Shaping a minibinder against 3-dehydroquinate dehydratase

This site on 3-dehydroquinate dehydratase from Pannonibacter poses a mixed chemical problem. Much of it consists of loops, where charged side chains and exposed backbone lie beside nonpolar patches. A binder has to cover the greasy surfaces while offering partners to the polar groups it takes away from water.

Target sequence: MDFPLAYILAEEAGSVDPVLLEASVRLKAAGVRLAGTVALPSAAEAGHPCETDLLVLPDGPQICISQQLGRHSRGCRLDPAALEEAVMQVQLSCTEGPAGAFLLNKFGRQEGEGRGFRDLIAEHLAAGRPVVTGINGLNLPAFDAFAEGLATRLPCEVEAVVEWVLAVAGETQLSPAVPEPA

Starting binder, a helical design of 67 residues: SILMKILRESAKVDPALHMIIMRYALGEYDDEDIDKDIEELDKLDEKYKDNPKAQKLIKLVFDGFLY

Predicted structure:
Amino acid sequence: MDFPLAYILAEEAGSVDPVLLEASVRLKAAGVRLAGTVALPSAAEAGHPCETDLLVLPDGPQICISQQLGRHSRGCRLDPAALEEAVMQVQLSCTEGPAGAFLLNKFGRQEGEGRGFRDLIAEHLAAGRPVVTGINGLNLPAFDAFAEGLATRLPCEVEAVVEWVLAVAGETQLSPAVPEPA
Amino acid sequence: SILMKILRESAKVDPALHMIIMRYALGEYDDEDIDKDIEELDKLDEKYKDNPKAQKLIKLVFDGFLY
Repeated sequence: MDFPLAYILAEEAGSVDPVLLEASVRLKAAGVRLAGTVALPSAAEAGHPCETDLLVLPDGPQICISQQLGRHSRGCRLDPAALEEAVMQVQLSCTEGPAGAFLLNKFGRQEGEGRGFRDLIAEHLAAGRPVVTGINGLNLPAFDAFAEGLATRLPCEVEAVVEWVLAVAGETQLSPAVPEPA
Repeated sequence: SILMKILRESAKVDPALHMIIMRYALGEYDDEDIDKDIEELDKLDEKYKDNPKAQKLIKLVFDGFLY
């Protein structure tokens, strides 16, 4: 594996979310220090727009990053201040030590436009850490430009994500040989 | 490409949906256009409320462009 970035494609809105959530549970149990966010399950209700609640990995906080679009809208609209709060909380979670993997629920419009988690993802990639993100097909061109065509597409399956992350994390745990003093 | 598949599917659903996707794919929008797009997407959502394929695509557009 040459480039430590992978994605799973959301063929429906939110279809990657349960996969990334379960992968986060499995990786944490395997001893991987996680950074990033995963989307939590939401109860869809009649007449309500979608809700997006992020869990800041590994153990919180939980942050709602969506807001109600007008009184007749059923869609989501991002709350930019809440997304900024999520980015700050992810940064804070890494102050006690480096992450072993970064999971992101979505590389979306904000990241494509140079905001949100884009800089944090780049930092983790530069350190050789595995990064896995969900991708909406509408954002794939911006993501491909960011990744310079080097990202790996994974099946939208928990085992595929977990195995890929563990394989890449094992590679980055190898230290360069350091000559012993004579 | 995946975007081209989405564009072809949107054209089968409704020309207005297709044009919204094209505008964002070409980067021809600003913040004032977002409010207009929300209004149009809400009309499409109501118009196609009983069409599961259209609903799936409309939700994908909300998720991809407004989030």

All structures and effects on binding here are computed rather than measured, and they may be mistaken. Each step makes one or two swaps in the reference, the best binder so far, and is judged against it. A swap is carried forward only when its design becomes the new reference.

1. Ile34Trp, in helix 3, leaves predicted affinity about the same. Isoleucine only grazes target Arg77 and Arg109, whereas the broad indole rests against both. Aromatic rings often suit arginine, but contacts also come and go elsewhere, including a lost hydrogen bond from binder Gly64 to target Asn139, and the effects may cancel. The starting design remains the reference.

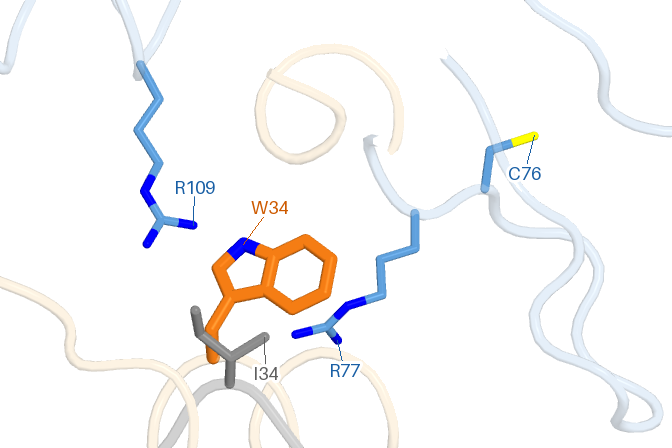
Ile34Trp near target Cys76, Arg77 and Arg109, with the old side chain gray, the new one orange and target residues blue. These views use one predicted model apiece and draw its polar contacts as dashes; a bond that most other predictions lack is treated as absent in the text.

2. Leu60Val, in helix 4, brings a large predicted loss. Leucine lies against target Glu12 and Asn136. Valine keeps the Glu12 contact and the backbone hydrogen bond to Asn136, but no longer packs against that residue. Its shorter reach is a likely cause, and branching close to the backbone also makes valine a poorer helix former.

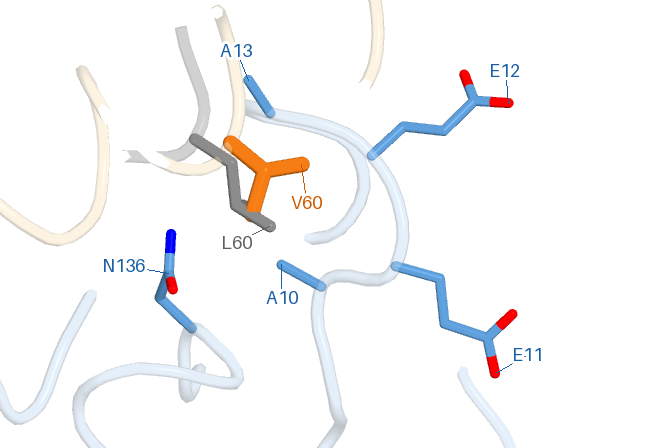
Leu60Val beside target Glu12, Ala13 and Asn136.

3. With Tyr24Phe, in helix 2, predicted affinity holds roughly steady. Removing the hydroxyl trades a glancing contact with target Arg109 for nonpolar contact with target Leu138. Elsewhere, binder Asp31 gains a salt bridge to target Arg77, while binder Leu60 and Gly64 lose contacts. The exchange offers no clear advantage, and Tyr24 stays.

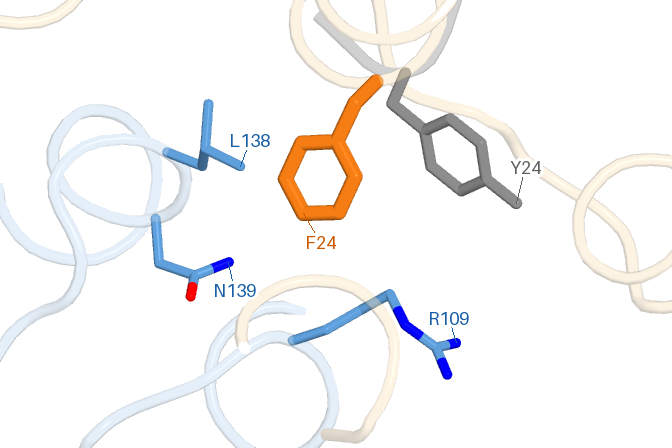
Tyr24Phe with target Arg109, Leu138 and Asn139.

4. Phe65Asn, in helix 4, makes predicted affinity fall. The phenyl ring covers target Leu138, while the small, polar asparagine merely brushes target Arg109. Binder Ile2 also loses contact with target Leu140. Uncovering this nonpolar surface probably accounts for the cost.

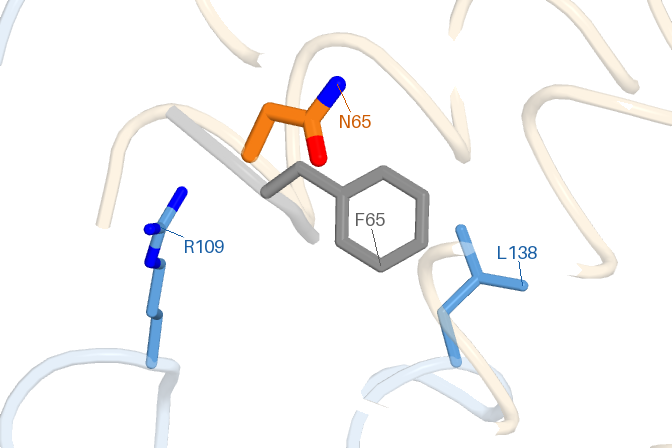
Phe65Asn near target Arg109 and Leu138.

5. After Asp63Trp, in helix 4, predicted affinity falls sharply. Aspartate forms a salt bridge with target Lys106 and a hydrogen bond with target Asn136. Tryptophan keeps the backbone bond to Lys106 and spreads over more of the target, including Ala10 and Gly14, but loses both carboxylate interactions. Extra surface apparently cannot replace a well-placed charge.

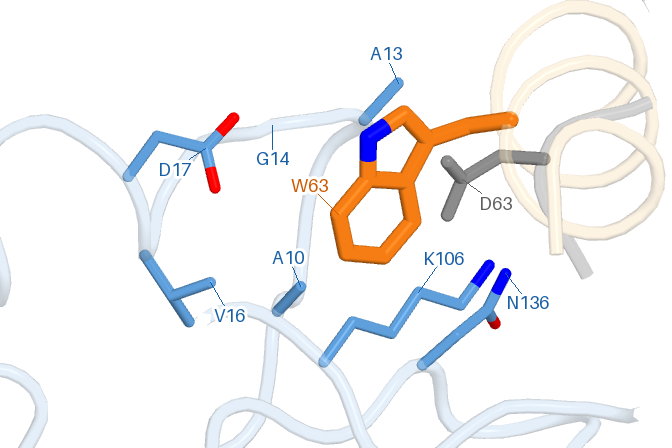
Asp63Trp among target Ala10, Ala13, Gly14, Lys106 and Asn136.

6. Lys59Leu, in helix 4, yields a predicted gain. Lysine makes only a faint contact with target Ala13, whereas leucine settles against target Arg74. A neutral side chain can probably lie along that arginine without the repulsion a lysine would meet. Binder Ile38 and Asp45 also gain contacts, with target Leu69 and Arg74 respectively. This design becomes the reference.

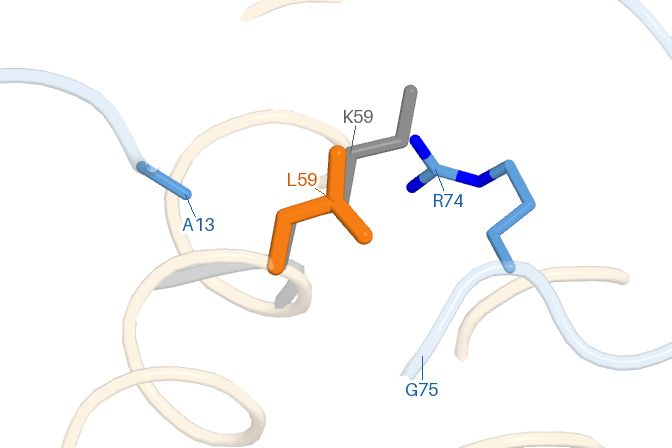
Lys59Leu beside target Ala13, Arg74 and Gly75.

7. Ile6Thr in helix 1 and Leu66Glu in helix 4 together cause a large predicted loss. Isoleucine covers target Gly137 and Leu138, but threonine hardly reaches Leu138. Glutamate keeps position 66's backbone bond to target Leu78, adds a hydrogen bond to target Thr52 and touches target Cys76. Lost nonpolar cover or a partly buried charge could be responsible; the paired swaps leave this open.

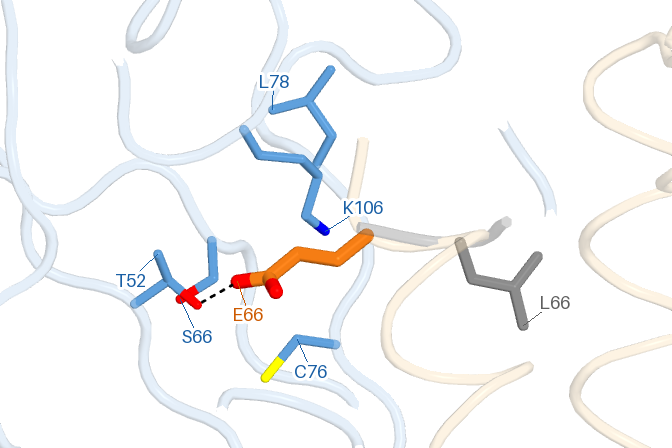
Leu66Glu near target Thr52, Cys76 and Leu78, with the old binder overlaid on the new pose.

8. Predicted affinity falls with Phe62Asn, in helix 4. The ring spans target Leu69 and Gly75. Asparagine retains the Gly75 contact and hydrogen bonds to the backbone of target Cys76, but leaves Leu69. The backbone bond between binder Leu66 and target Leu78 also disappears, so the new polar contact seems insufficient compensation.

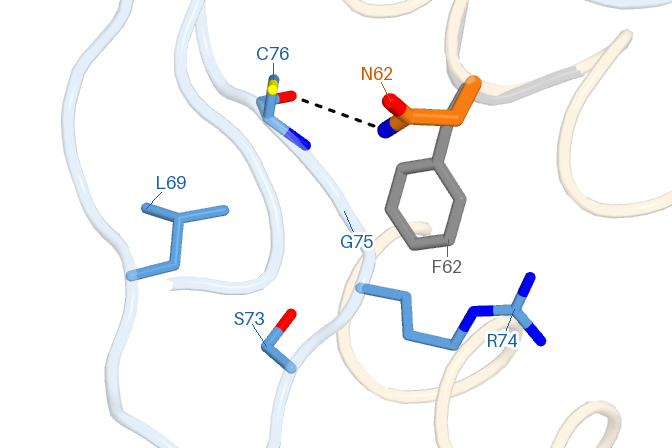
Phe62Asn with target Leu69, Gly75 and Cys76.

9. Tyr67Asn, at the binder's C-terminal tip, makes predicted affinity rise. Tyrosine leans on target Thr52, Ile65, Leu78 and Lys106. Asparagine instead hydrogen bonds to Thr52, touches target Cys76 and makes a backbone hydrogen bond to Lys106. This corner appears to suit a compact polar group better than a bulky ring. Asn67 joins Leu59 in the reference.

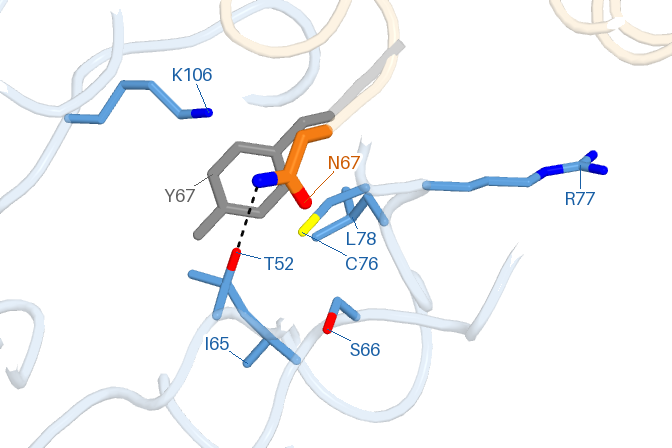
Tyr67Asn among target Thr52, Ile65, Cys76, Leu78 and Lys106.

10. Asp35Phe, in helix 3, produces a large predicted loss. Aspartate pairs with the positive charge of target Arg77, which phenylalanine scarcely contacts. Binder Ile38 also loses its hold on that arginine, and binder Tyr29 its hydrogen bond to target Glu113. The missing salt bridge is the most direct explanation.

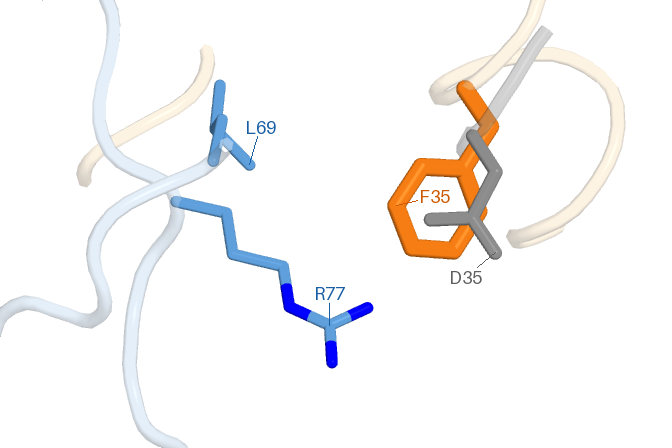
Asp35Phe near target Leu69 and Arg77.

11. Val61Gln, in helix 4, results in a predicted loss. Both side chains touch target Leu138, so the local contacts alone do not explain it. A polar amide may be a poorer neighbor for leucine, and farther away binder Tyr29 loses its packing against target Arg109 and its bond to target Glu113.

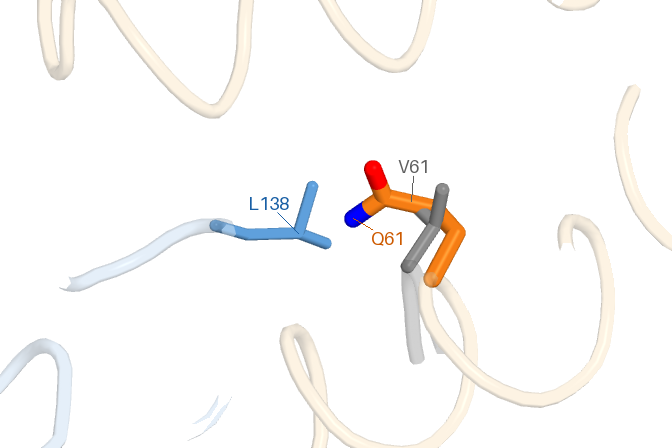
Val61Gln beside target Leu138.

12. When Ile38Tyr in helix 3 is combined with Leu60Glu in helix 4, predicted affinity falls. Tyrosine meets target Leu69 and Arg77, as isoleucine does. Glutamate hydrogen bonds to target Asn136 and the backbone of target Ala13, but gives up leucine's packing against Asn136. Binder helix 1 also sheds nonpolar contacts. Neither swap can be blamed individually.

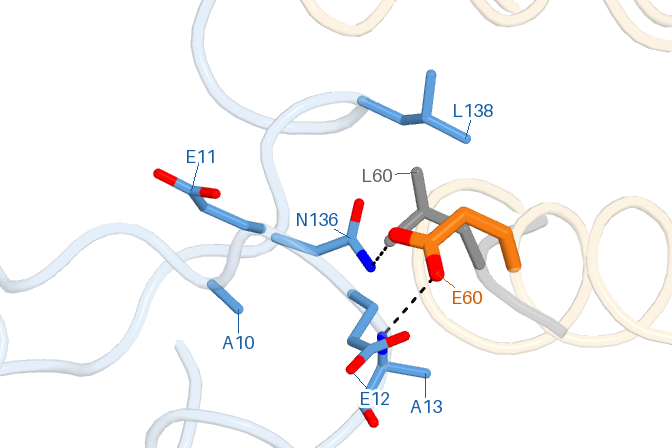
Leu60Glu with target Glu12, Ala13 and Asn136.

13. Leu66Ile, in helix 4, gives a predicted loss. Isoleucine gains contact with target Cys50, Ile65, Cys76 and Arg77, yet the main-chain hydrogen bond to target Leu78 is gone. Branching next to the backbone may shift the end of the helix out of bonding position.

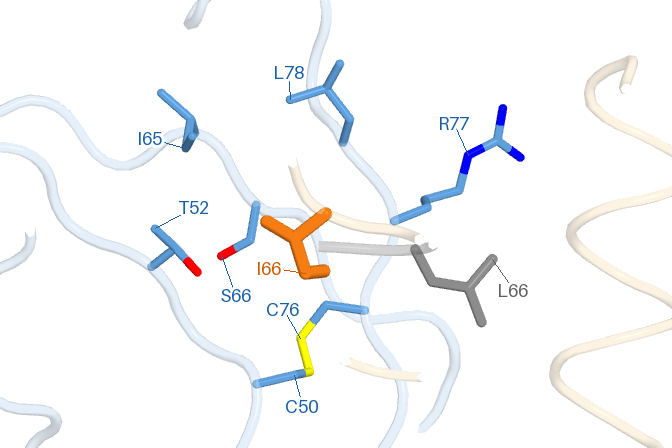
Leu66Ile near target Cys50, Ile65, Cys76, Arg77 and Leu78, with the old binder overlaid on the new pose.

14. With Phe62Leu, in helix 4, predicted affinity falls steeply. Leucine touches target Gly75 but, like asparagine in step 8, misses target Leu69. Binder Gln55 also stops packing against target Arg74. Since a polar and a nonpolar replacement both fare worse, the ring's reach and shape probably matter beyond its greasiness.

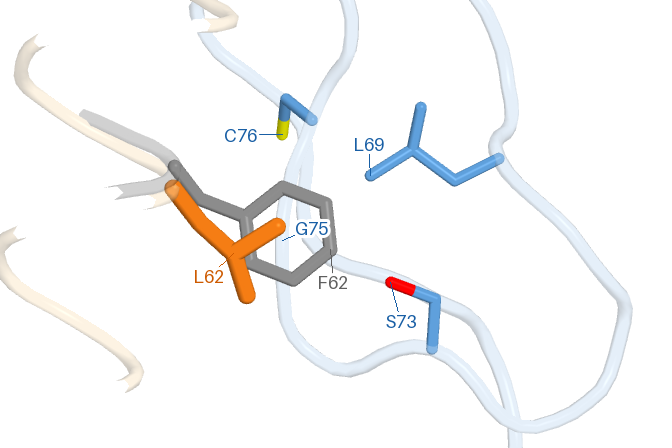
Phe62Leu beside target Leu69, Ser73, Gly75 and Cys76.

15. Glu9Gln, in helix 1, makes no appreciable difference to predicted affinity. Neither side chain has a lasting contact with the target, so removing the charge presumably leaves the interface undisturbed. The reference keeps Glu9.

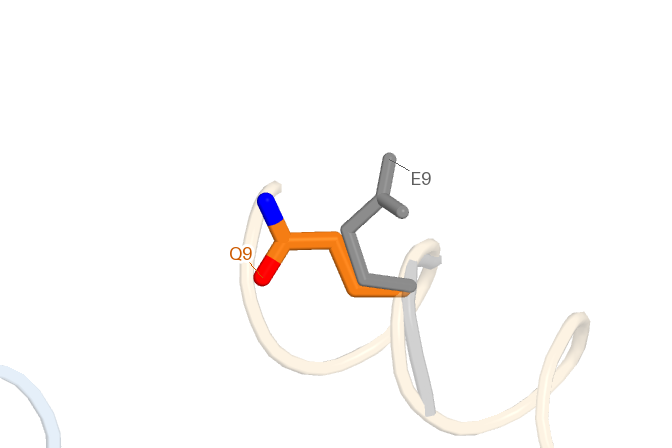
Glu9Gln, with no target residue close enough to be drawn.

16. Ile2Val, in helix 1, leaves predicted affinity essentially level. Valine is one carbon smaller but reaches the same target residues, Leu9, Gly137 and Leu140. This patch seems to accept either branched side chain, and the reference is unchanged.

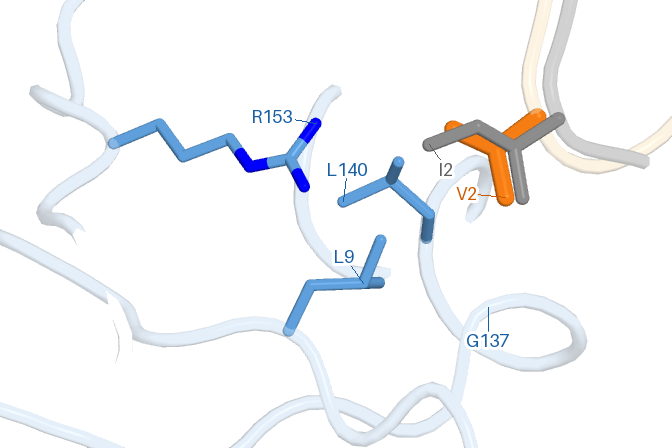
Ile2Val with target Leu9, Gly137, Leu140 and Arg153.

17. Ile2Val in helix 1, now paired with Ala25Leu in helix 2, brings a predicted gain. Valine holds target Leu9 and Leu140 but lets go of Gly137. Where alanine has no stable contact, leucine reaches target Pro141. Binder Leu3 also meets target Leu138, and binder Asn67 bonds to the backbone of target Cys50. Because Ile2Val alone is neutral, leucine's cover of the proline ring is the likelier cause, though the swaps may cooperate. Both enter the reference.

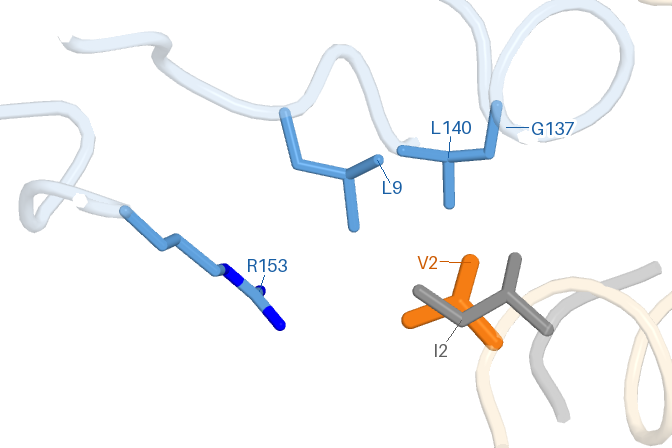
Ile2Val in the paired swap, near target Leu9, Gly137, Leu140 and Arg153.

18. Leu66Ile, repeated in helix 4 of this newer reference, leads to a large predicted loss. Isoleucine touches target Cys50 and Cys76 and again forfeits the backbone bond to target Leu78. Binder Leu3 and Ile6 also come away from target Leu138, and binder Leu25 from target Pro141. That wider disturbance may explain the greater cost here.

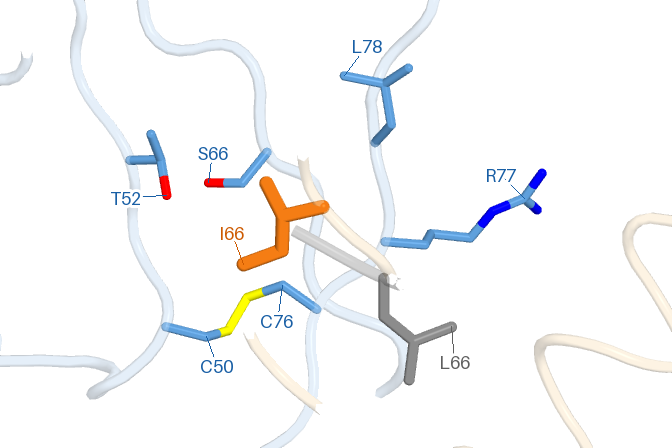
Leu66Ile beside target Cys50, Cys76 and Leu78, with the old binder overlaid on the new pose.

The best design is the reference from step 17, carrying Ile2Val, Ala25Leu, Lys59Leu and Tyr67Asn. It shows a large predicted gain over the start, and its interface is modelled with confidence.

Final sequence: SVLMKILRESAKVDPALHMIIMRYLLGEYDDEDIDKDIEELDKLDEKYKDNPKAQKLILLVFDGFLN

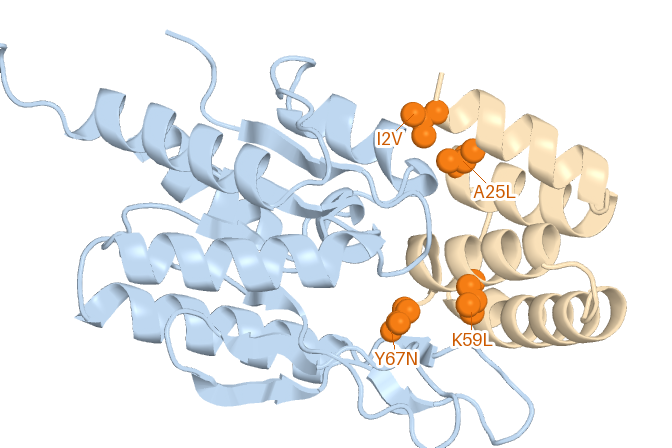
The whole final complex, with the target pale blue, the binder pale orange and the side chains that differ from the start as orange spheres.

The predictions favor a binder whose helix 4 carries much of the interface with closely fitted nonpolar side chains: leucine at 59 against target Arg74, leucine at 60 against target Glu12 and Asn136, and phenylalanine at 62 reaching target Leu69. The target's patch around Leu138, Leu140 and Pro141 is best covered by nonpolar groups, here binder Val61, Phe65, Leu3, Ile6 and Leu25, with valine or isoleucine at position 2.

They also favor polar groups with specific partners: binder Asp35 opposite target Arg77, binder Asp63 opposite target Lys106, and a small amide at binder position 67 beside target Thr52. Leucine is preferred at binder position 66, where the backbone pairs with target Leu78. The changes to avoid are aromatic rings in place of the salt-bridging aspartates, smaller or polar residues at positions 60, 62 and 65, glutamine at 61, and isoleucine at 66, which adds surface contact at the expense of a backbone hydrogen bond.